# Reading an antibody interface with Hfq, substitution by substitution

The target is the bacterial RNA-binding protein Hfq: MAKSQINVQDQFLNKVRKEKIWVNVQLTTGKELEGYITSFDNFSLILKSSTDQLIYKHAISCISPYDKTGKFQTFEEKPGT

The starting design is an antibody Fv: VH: QVQLQQWGAGLLKPSETLSLTCAVYGGSDGMLIDSWIRQPPGKGLEWIGEIISGEKEHYNPSLKSRVTISVDTSKNQFSLKLSSVTAADTAVYYCARTTRRGNKVLSNNWGQGTLVTVSS VL: DVVMTQSPLSLPVTPGEPASISCRSSQSLLSSSGYNGLDWYLQKPGQSPQLLIYLASNRASGVPDRFSGSGSGTDFTLKISRVEAEDVGVYYCMQIYEYPDTFGQGTKVEIK

Predicted complex (target, then binder):
Amino acid sequence: MAKSQINVQDQFLNKVRKEKIWVNVQLTTGKELEGYITSFDNFSLILKSSTDQLIYKHAISCISPYDKTGKFQTFEEKPGT
Amino acid sequence: QVQLQQWGAGLLKPSETLSLTCAVYGGSDGMLIDSWIRQPPGKGLEWIGEIISGEKEHYNPSLKSRVTISVDTSKNQFSLKLSSVTAADTAVYYCARTTRRGNKVLSNNWGQGTLVTVSS
Amino acid sequence: DVVMTQSPLSLPVTPGEPASISCRSSQSLLSSSGYNGLDWYLQKPGQSPQLLIYLASNRASGVPDRFSGSGSGTDFTLKISRVEAEDVGVYYCMQIYEYPDTFGQGTKVEIK
């Protein structure tokens, strides 16, 4: 049985999914997609905007959250209560 | 090209619930900010609240306990409910949609406005 | 709440001349990313508001280039380089930096 560990990928993806944060997903090709992450597993995530897109994680360069001013948020907060 | 049309009852009695609906025609992909704003006759604009991409709500604290914004994504509509109205809630009510991509506004469109009068 | 203060509140103009409207916020609207959460709207008589400038200095689509926005932090300016008759109405600044979003009182621009 795998032991629980802090996984920064899962922690980040769960935070943006749970808090319904709009994100920019940059692909390794340089193409950029936007939407909110509705679900994910070990290999992929679903990005929803006007349509749903399945994105394989190994094709992702980075994921950057937005706020309504159009700026990228930084996730520097400690896990909260 | 993007058009918003709004409707709902324009005359209410005190204590009733204001209910307005906004339908969006056309549009583009992006982050959707669906908002309600009101303007008392002869006065300025007051932000009521918003719902971002049908998921995240924010409300003016002055109205928070009485206001609900909701979305029907299948009809591309969003609505406002404001409970327990008084004469102070008499205003023209506007719906608006802003579509953003990154730091760029792709579109910003407003409904035609609905005068809501709360009688004595 | 962030208080937005506009001046002047009434601005009579002559067509063909420049006009300038000031907006001051009770706190800085400048984000750590270098953008100011300040928009400008025009409400023409009998119409809904329309977006002119977003994030202090960016013209919205379809807005003539005679409109420009500037400023940072707490002090913002909307300029009309050459006023036309169609530019009459009430101009509002609006901050989107901190909830709740708040508007200035409005500046009524009219032909003298």
């Amino acid at each position: 049985m795998a032991k629980s560990q802090i996984n920064v990928q899962d922690q980040f993806l769960n935070k943006v999914r749970k808090e319904k944060i709009w994100v920019n997903v940059q692909l390794t090709t340089g193409k950029e997609l936007e939407g909110y992450i509705t679900s994910f597993d070990n290999f992929s995530l679903i990005l929803k905007s006007s349509t749903d897109q399945l994105i394989y994680k190994h094709a992702i360069s980075c994921i950057s959250p937005y706020d309504k001013t159009g700026k990228f948020q930084t996730f520097e907060e400690k896990p909260g209560t | 090209q993007v058009q918003l049309q709004q409707w709902g009852a324009g005359l209410l009695k005190p204590s009733e619930t204001l209910s307005l609906t906004c339908a969006v025609y056309g549009g583009s992909d992006g982050m959707l900010i669906d908002s309600w704003i009101r303007q008392p006759p002869g006065k300025g604009l007051e932000w009521i609240g918003e719902i971002i991409s049908g998921e995240k709500e924010h409300y003016n604290p002055s109205l928070k306990s009485r206001v609900t914004i909701s979305v029907d994504t299948s009809k591309n509509q969003f609505s406002l409910k404001l409970s327990s109205v008084t004469a102070a809630d008499t205003a023209v009510y506007y719906c608006a949609r802003t579509t953003r991509r990154g730091n760029k506004v792709l579109s910003n469109n407003w409904g035609q406005g609905t005068l809501v009068t709360v009688s004595s | 709440d962030v208080v937005m203060t506009q001046s002047p509140l009434s601005l009579p103009v002559t067509p063909g001349e420049p006009a300038s409207i000031s907006c001051r916020s009770s706190q800085s609207l400048l984000s750590s990313s270098g953008y100011n959460g300040l928009d400008w709207y025009l409400q023409k008589p009998g119409q809904s508001p329309q977006l002119l400038i977003y994030l202090a200095s960016n013209r919205a689509s379809g807005v003539p280039d005679r409109f420009s926005g500037s400023g940072s932090g707490t002090d913002f300016t909307l300029k009309i380089s050459r006023v036309e008759a169609e530019d009459v109405g009430v101009y509002y600044c609006m901050q989107i930096y901190e909830y709740p979003d708040t508007f200035g009182q409005g500046t009524k621009v009219e032909i003298k």

Binder residues carry HC or LC for heavy or light chain, numbered sequentially along each; all other residues are Hfq's. Every structure and binding effect here comes from computation, not experiment.

The site spans helical Glu19, strand residues Glu34, Tyr36 and Lys48, and the loop stretches Lys20–Trp22 and Tyr66–Gln73. Initially, HC Glu50 and LC Asp101 form salt bridges with Lys68, the heavy chain covers Trp22 and Tyr36, and CDR-L1 lies against Lys71. Each design modifies the incumbent, the best design so far, and is compared with it.

## HC Arg101Gln

Problem: What follows when this CDR-H3 arginine becomes a neutral amide?

Solution: The substitution is predicted to weaken binding. The arginine only grazes Glu34, and the glutamine design cannot be placed reliably, so contacts leave the loss unexplained.

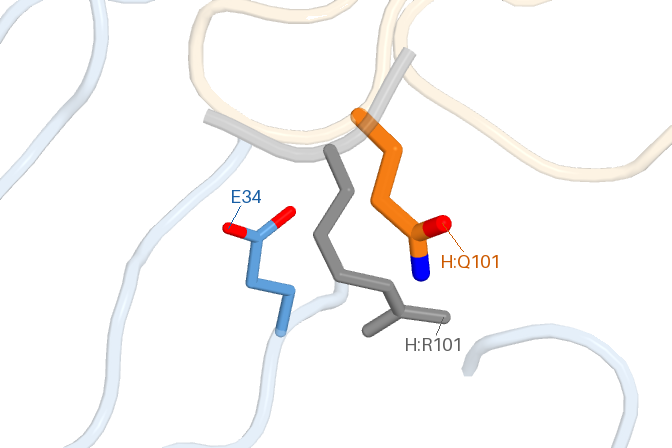
HC Arg101Gln near Glu34, with the old side chain gray, the new one orange and target residues blue. Each close-up shows one of several predicted models, with close polar atoms joined by dashes; the text counts only contacts that most of the models share.

## HC Arg101Met

Problem: How does methionine fare at the same position?

Solution: Computed binding is about unchanged, and the incumbent stays. Methionine rests against Glu34, which the arginine merely brushes. Positive charge seems dispensable here, perhaps because a long, flexible, nonpolar chain can compensate.

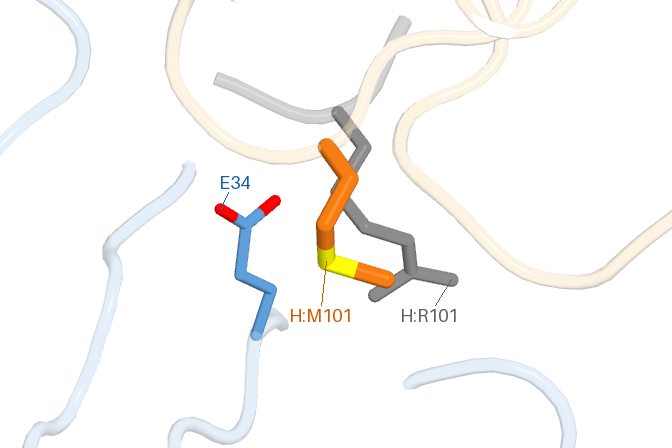
HC Arg101Met beside Glu34.

## LC Ser31Ile

Problem: What does a larger, hydrophobic residue do in CDR-L1?

Solution: Predicted affinity holds roughly level, so serine remains. Isoleucine keeps the contact with Lys71 and adds Thr69, but covering more of this polar loop brings no evident benefit.

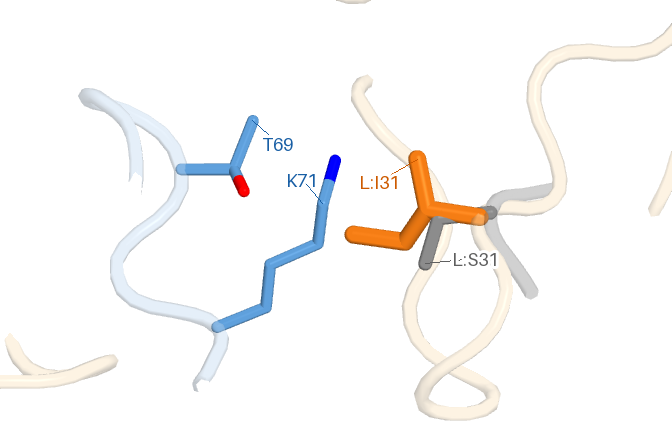
LC Ser31Ile with Thr69 and Lys71.

## LC Ser33Asn

Problem: Further along CDR-L1, what happens when a hydroxyl gives way to an amide?

Solution: This design comes out ahead in the prediction and becomes the incumbent. Serine lies against Lys71, whereas asparagine only skims Gly70. Elsewhere, HC Lys56 gains a hydrogen bond to the Glu19 backbone, HC Arg101 forms a salt bridge with Glu34, and LC Ser31 meets Gly70, while LC Ile96 leaves Thr69. The benefit may lie in these indirect adjustments.

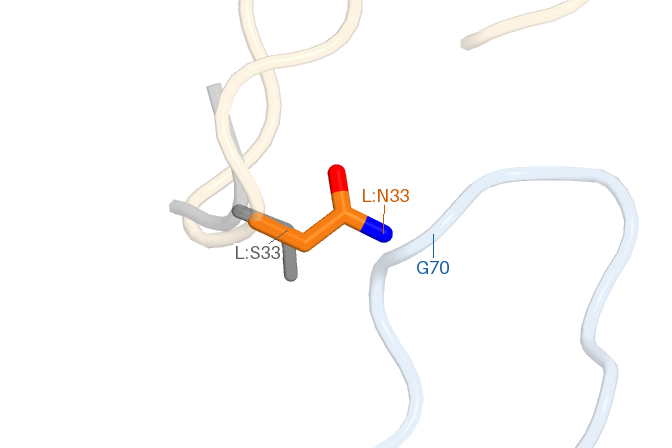
LC Ser33Asn near Gly70, with the old binder laid onto the new pose.

## HC Arg100Glu + LC Asp101Glu

Problem: What comes of reversing a charge in CDR-H3 and lengthening an acid in CDR-L3?

Solution: Computed binding goes down sharply. In the incumbent, HC Arg100 hydrogen-bonds to the Lys68 backbone and LC Asp101 pairs with its charged tip. The variant has no dependable pose. Glutamate cannot replace arginine as a hydrogen-bond donor, and a longer acid may misalign the salt bridge, but their effects cannot be separated.

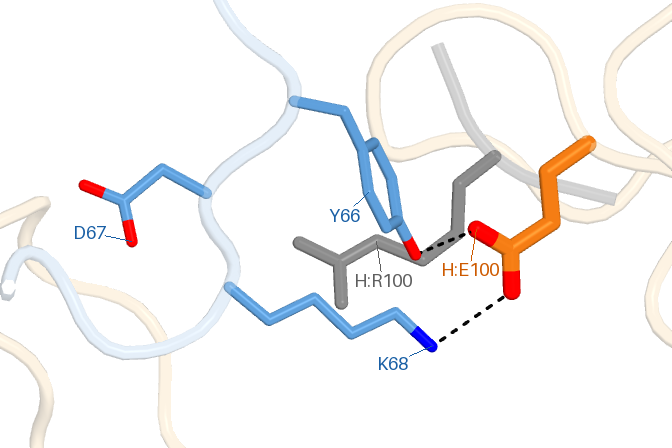
HC Arg100Glu with Tyr66, Asp67 and Lys68.

## HC Lys56Ala

Problem: What is the effect of trimming this CDR-H2 lysine to a methyl group?

Solution: Predicted affinity decreases. Alanine cannot make lysine's hydrogen bond to the Glu19 backbone and has only faint contact with Lys20 and Tyr36. The HC Arg101–Glu34 salt bridge also goes, as does packing between HC Glu50 and Lys68 and between LC Ser31 and Gly70. The long donor may steady the wider interface.

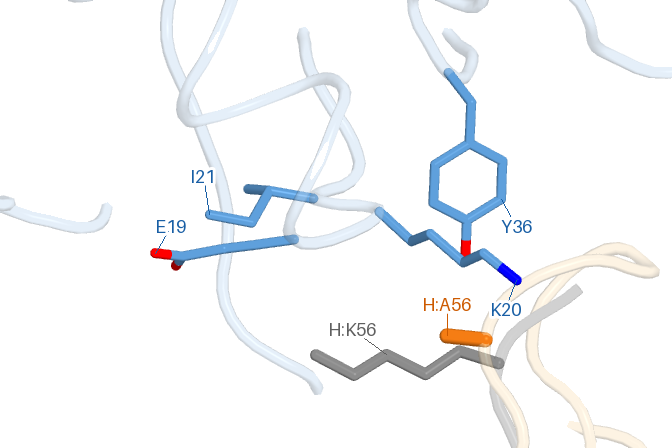
HC Lys56Ala with Glu19, Lys20, Ile21 and Tyr36.

## HC Gly30Leu + HC Arg100Phe

Problem: How do hydrophobic side chains in CDR-H1 and CDR-H3 fare together?

Solution: The pair comes out behind in the prediction. Leucine, like glycine, hardly reaches Trp22 and Glu34. Phenylalanine gives up the hydrogen bond to the Lys68 backbone for glancing contacts with Glu34 and Tyr66. HC Asp29 gains a hydrogen bond to Ser50, but HC Glu50 loses its packing against Lys68. A weaker hold on that lysine is a plausible cause, though neither substitution is isolated.

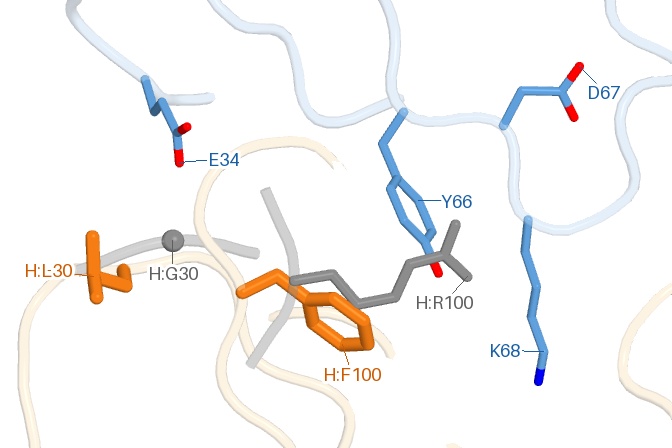
HC Gly30Leu + HC Arg100Phe with Glu34, Tyr66, Asp67 and Lys68.

## LC Tyr97Thr

Problem: What if this CDR-L3 ring becomes a small polar residue?

Solution: Computed binding scarcely moves, and tyrosine is retained. Its packing against Lys71 dwindles to light contact with Thr69 and Lys71. Meanwhile, LC Ser31 hydrogen-bonds to the Thr69 backbone and LC Asn33 settles against Gly70, possibly offsetting the loss.

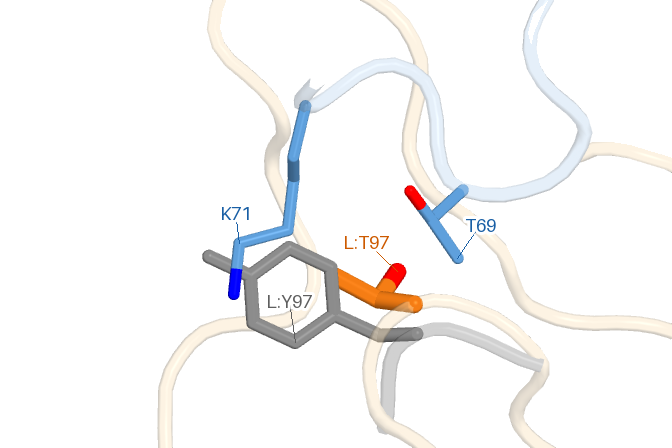
LC Tyr97Thr with Thr69 and Lys71.

## HC Met31Leu

Problem: How does a branched hydrophobe compare with methionine in CDR-H1?

Solution: Leucine is predicted to diminish binding. It keeps methionine's contact with Trp22 and adds Tyr66, but the pose shifts. Hydrogen bonds to Ser50 and Glu34 appear, while two salt bridges vanish: HC Arg101–Glu34 and LC Glu98–Lys71. Fitting the branch seems to cost interactions elsewhere.

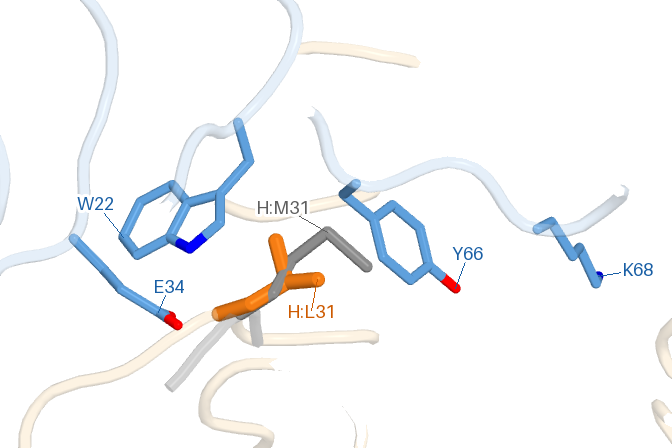
HC Met31Leu with Trp22, Glu34, Tyr66 and Lys68.

## HC Met31Ile

Problem: And with the branch closer to the backbone?

Solution: Predicted affinity decreases steeply. No trustworthy pose emerges, so the fate of the Trp22 contact is unknown. Together with leucine, this suggests that methionine's slender, flexible shape matters beyond its hydrophobicity.

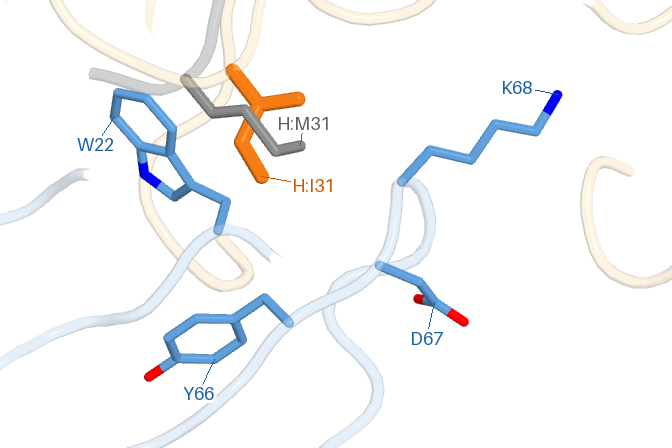
HC Met31Ile with Trp22, Tyr66, Asp67 and Lys68.

## LC Tyr99Asp

Problem: What does an acid do in place of this CDR-L3 aromatic?

Solution: It is predicted to weaken binding greatly. Tyrosine lies against Lys68 and Thr69, while the aspartate design cannot be docked with confidence. An acid near lysine may look attractive, but this one removes a broad surface and may crowd the acids already there.

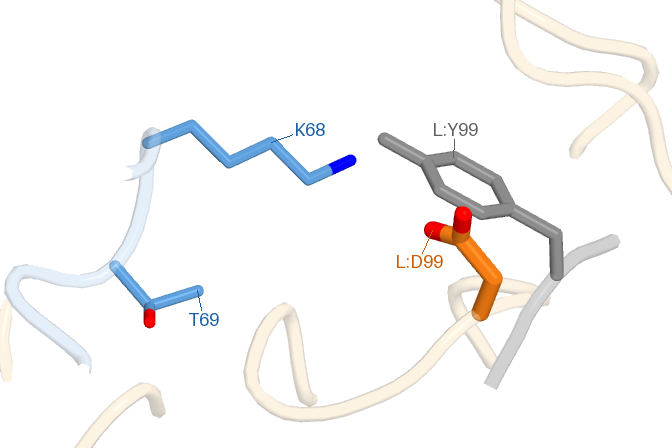
LC Tyr99Asp with Lys68 and Thr69.

## HC Met31Leu + HC Gly102Ala

Problem: What happens when the CDR-H1 leucine is combined with an added methyl in CDR-H3?

Solution: Computed binding goes down. Leucine again contacts both Trp22 and Tyr66. Where glycine brushes Tyr66, alanine hydrogen-bonds through its backbone to Glu34. However, LC Tyr97 leaves Lys71 and LC Tyr99 leaves Thr69. Leucine alone also falls behind, so alanine offers no rescue but cannot be shown to harm.

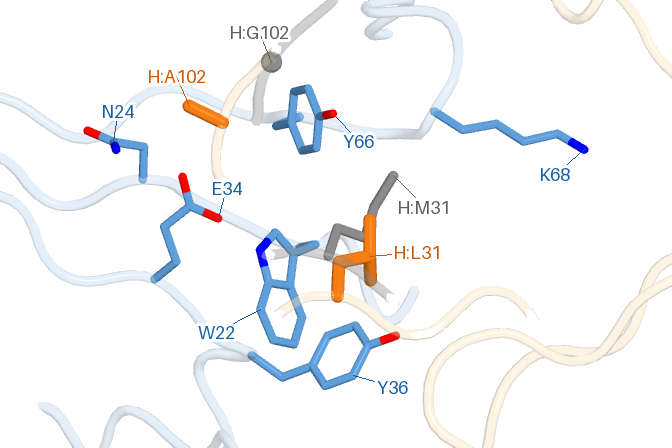
HC Met31Leu + HC Gly102Ala with Trp22, Asn24, Glu34, Tyr36, Tyr66 and Lys68.

## HC Arg100Tyr

Problem: How does an aromatic with a hydroxyl perform at this CDR-H3 position?

Solution: The design falls behind in the prediction. Tyrosine loses arginine's bond to the Lys68 backbone and only grazes Glu34. Despite new contacts elsewhere with Glu34, Tyr66 and Thr69, HC Ile33 and HC Glu50 stop packing against Lys68, and HC Lys56 releases Glu19. This single substitution suggests that arginine helps organize the grip around Lys68.

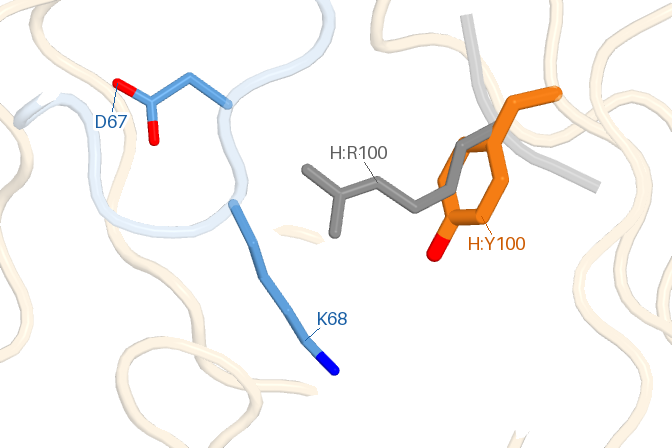
HC Arg100Tyr with Asp67 and Lys68.

## LC Ser32His + LC Tyr35Lys

Problem: What results from adding an imidazole and exchanging a ring for an amine in CDR-L1?

Solution: The pair is predicted to boost binding substantially and becomes the incumbent. Serine just reaches Gly70, whereas histidine both rests against Gln73 and hydrogen-bonds to it, as suits a polar ring beside an amide. Neither residue at LC position 35 holds a steady contact.

HC Met31 and HC Ile52 also close onto Lys68, and the HC Gly102 backbone bonds to Glu34, although the HC Arg101 salt bridge is lost. Histidine offers the visible explanation, but the credit belongs to the pair.

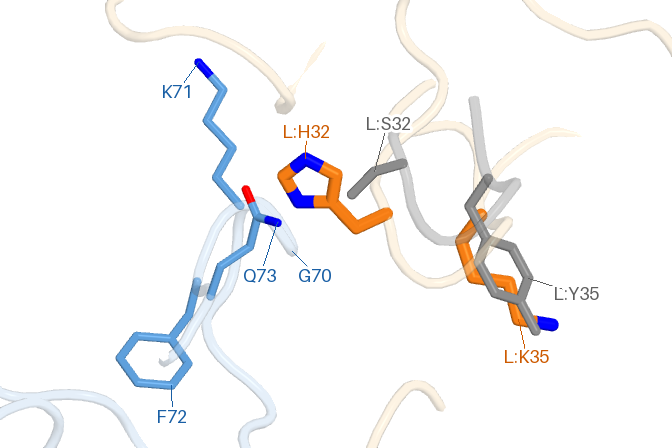
LC Ser32His + LC Tyr35Lys with Gly70, Lys71, Phe72 and Gln73.

## HC Gly30Tyr + LC Tyr99Phe

Problem: What follows from adding a ring in CDR-H1 and removing a hydroxyl in CDR-L3?

Solution: Predicted affinity decreases by a wide margin. HC Tyr30 engages Trp22 as little as glycine does, and LC Phe99 contacts Lys68 where tyrosine contacts Thr69. HC Lys56 trades its Glu19 hydrogen bond for packing against Lys20, and HC Met31 replaces HC Asn103 against Tyr66. Either the lost glycine flexibility or the missing hydroxyl could be responsible.

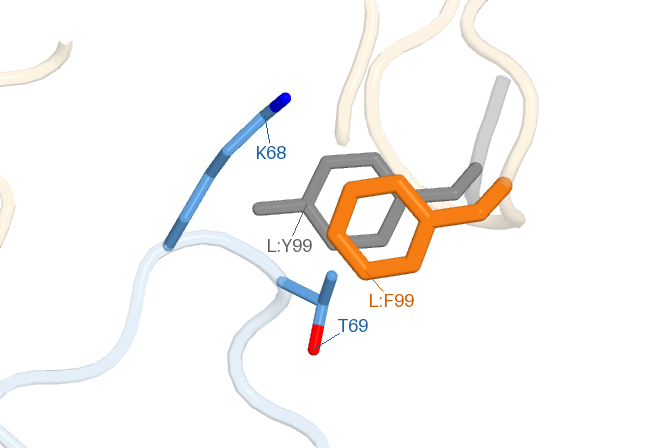
LC Tyr99Phe with Lys68 and Thr69.

## The resulting design

The overall best carries LC Ser32His + LC Ser33Asn + LC Tyr35Lys. It comes out far ahead of the start in the prediction, with moderate confidence in its modelled interface.

Its sequence is: VH: QVQLQQWGAGLLKPSETLSLTCAVYGGSDGMLIDSWIRQPPGKGLEWIGEIISGEKEHYNPSLKSRVTISVDTSKNQFSLKLSSVTAADTAVYYCARTTRRGNKVLSNNWGQGTLVTVSS VL: DVVMTQSPLSLPVTPGEPASISCRSSQSLLSHNGKNGLDWYLQKPGQSPQLLIYLASNRASGVPDRFSGSGSGTDFTLKISRVEAEDVGVYYCMQIYEYPDTFGQGTKVEIK

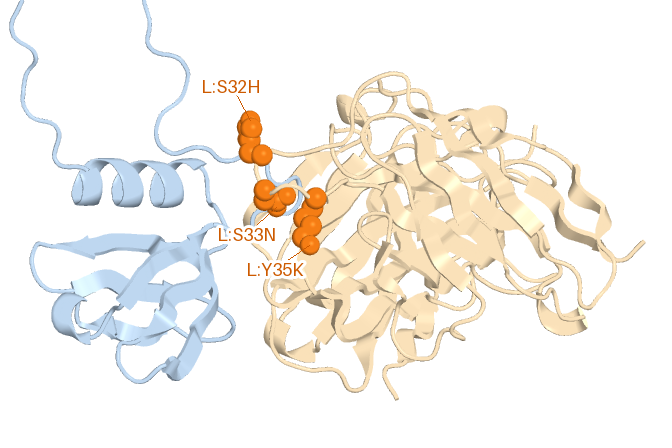
The whole final complex, with Hfq pale blue, the binder pale orange and side chains that differ from the start as orange spheres.

## What Hfq wants from a binder

The predictions favor enclosing Lys68. HC Glu50 and LC Asp101 supply acids, HC Arg100 bonds to its backbone, and HC Met31, HC Ile33, HC Ile52 and LC Ile96 provide nonpolar surface.

Around that center, they favor flexible HC Met31 against Trp22, a long donor at HC Lys56 for Glu19, and LC Tyr99 beside Thr69. HC Glu55 and LC Glu98 meet Lys48 and Lys71 with opposite charges. The computed gains come from polar CDR-L1 residues: LC Asn33, then LC His32, reaching Gln73, together with LC Lys35.

The predictions disfavor branching at HC position 31, shortening HC Lys56, replacing HC Arg100 or LC Tyr99, and glutamine at HC position 101. Bulk at HC position 30 is suspect, though tested only in pairs. Extra contacts generally bring little when existing polar interactions are given up to make them.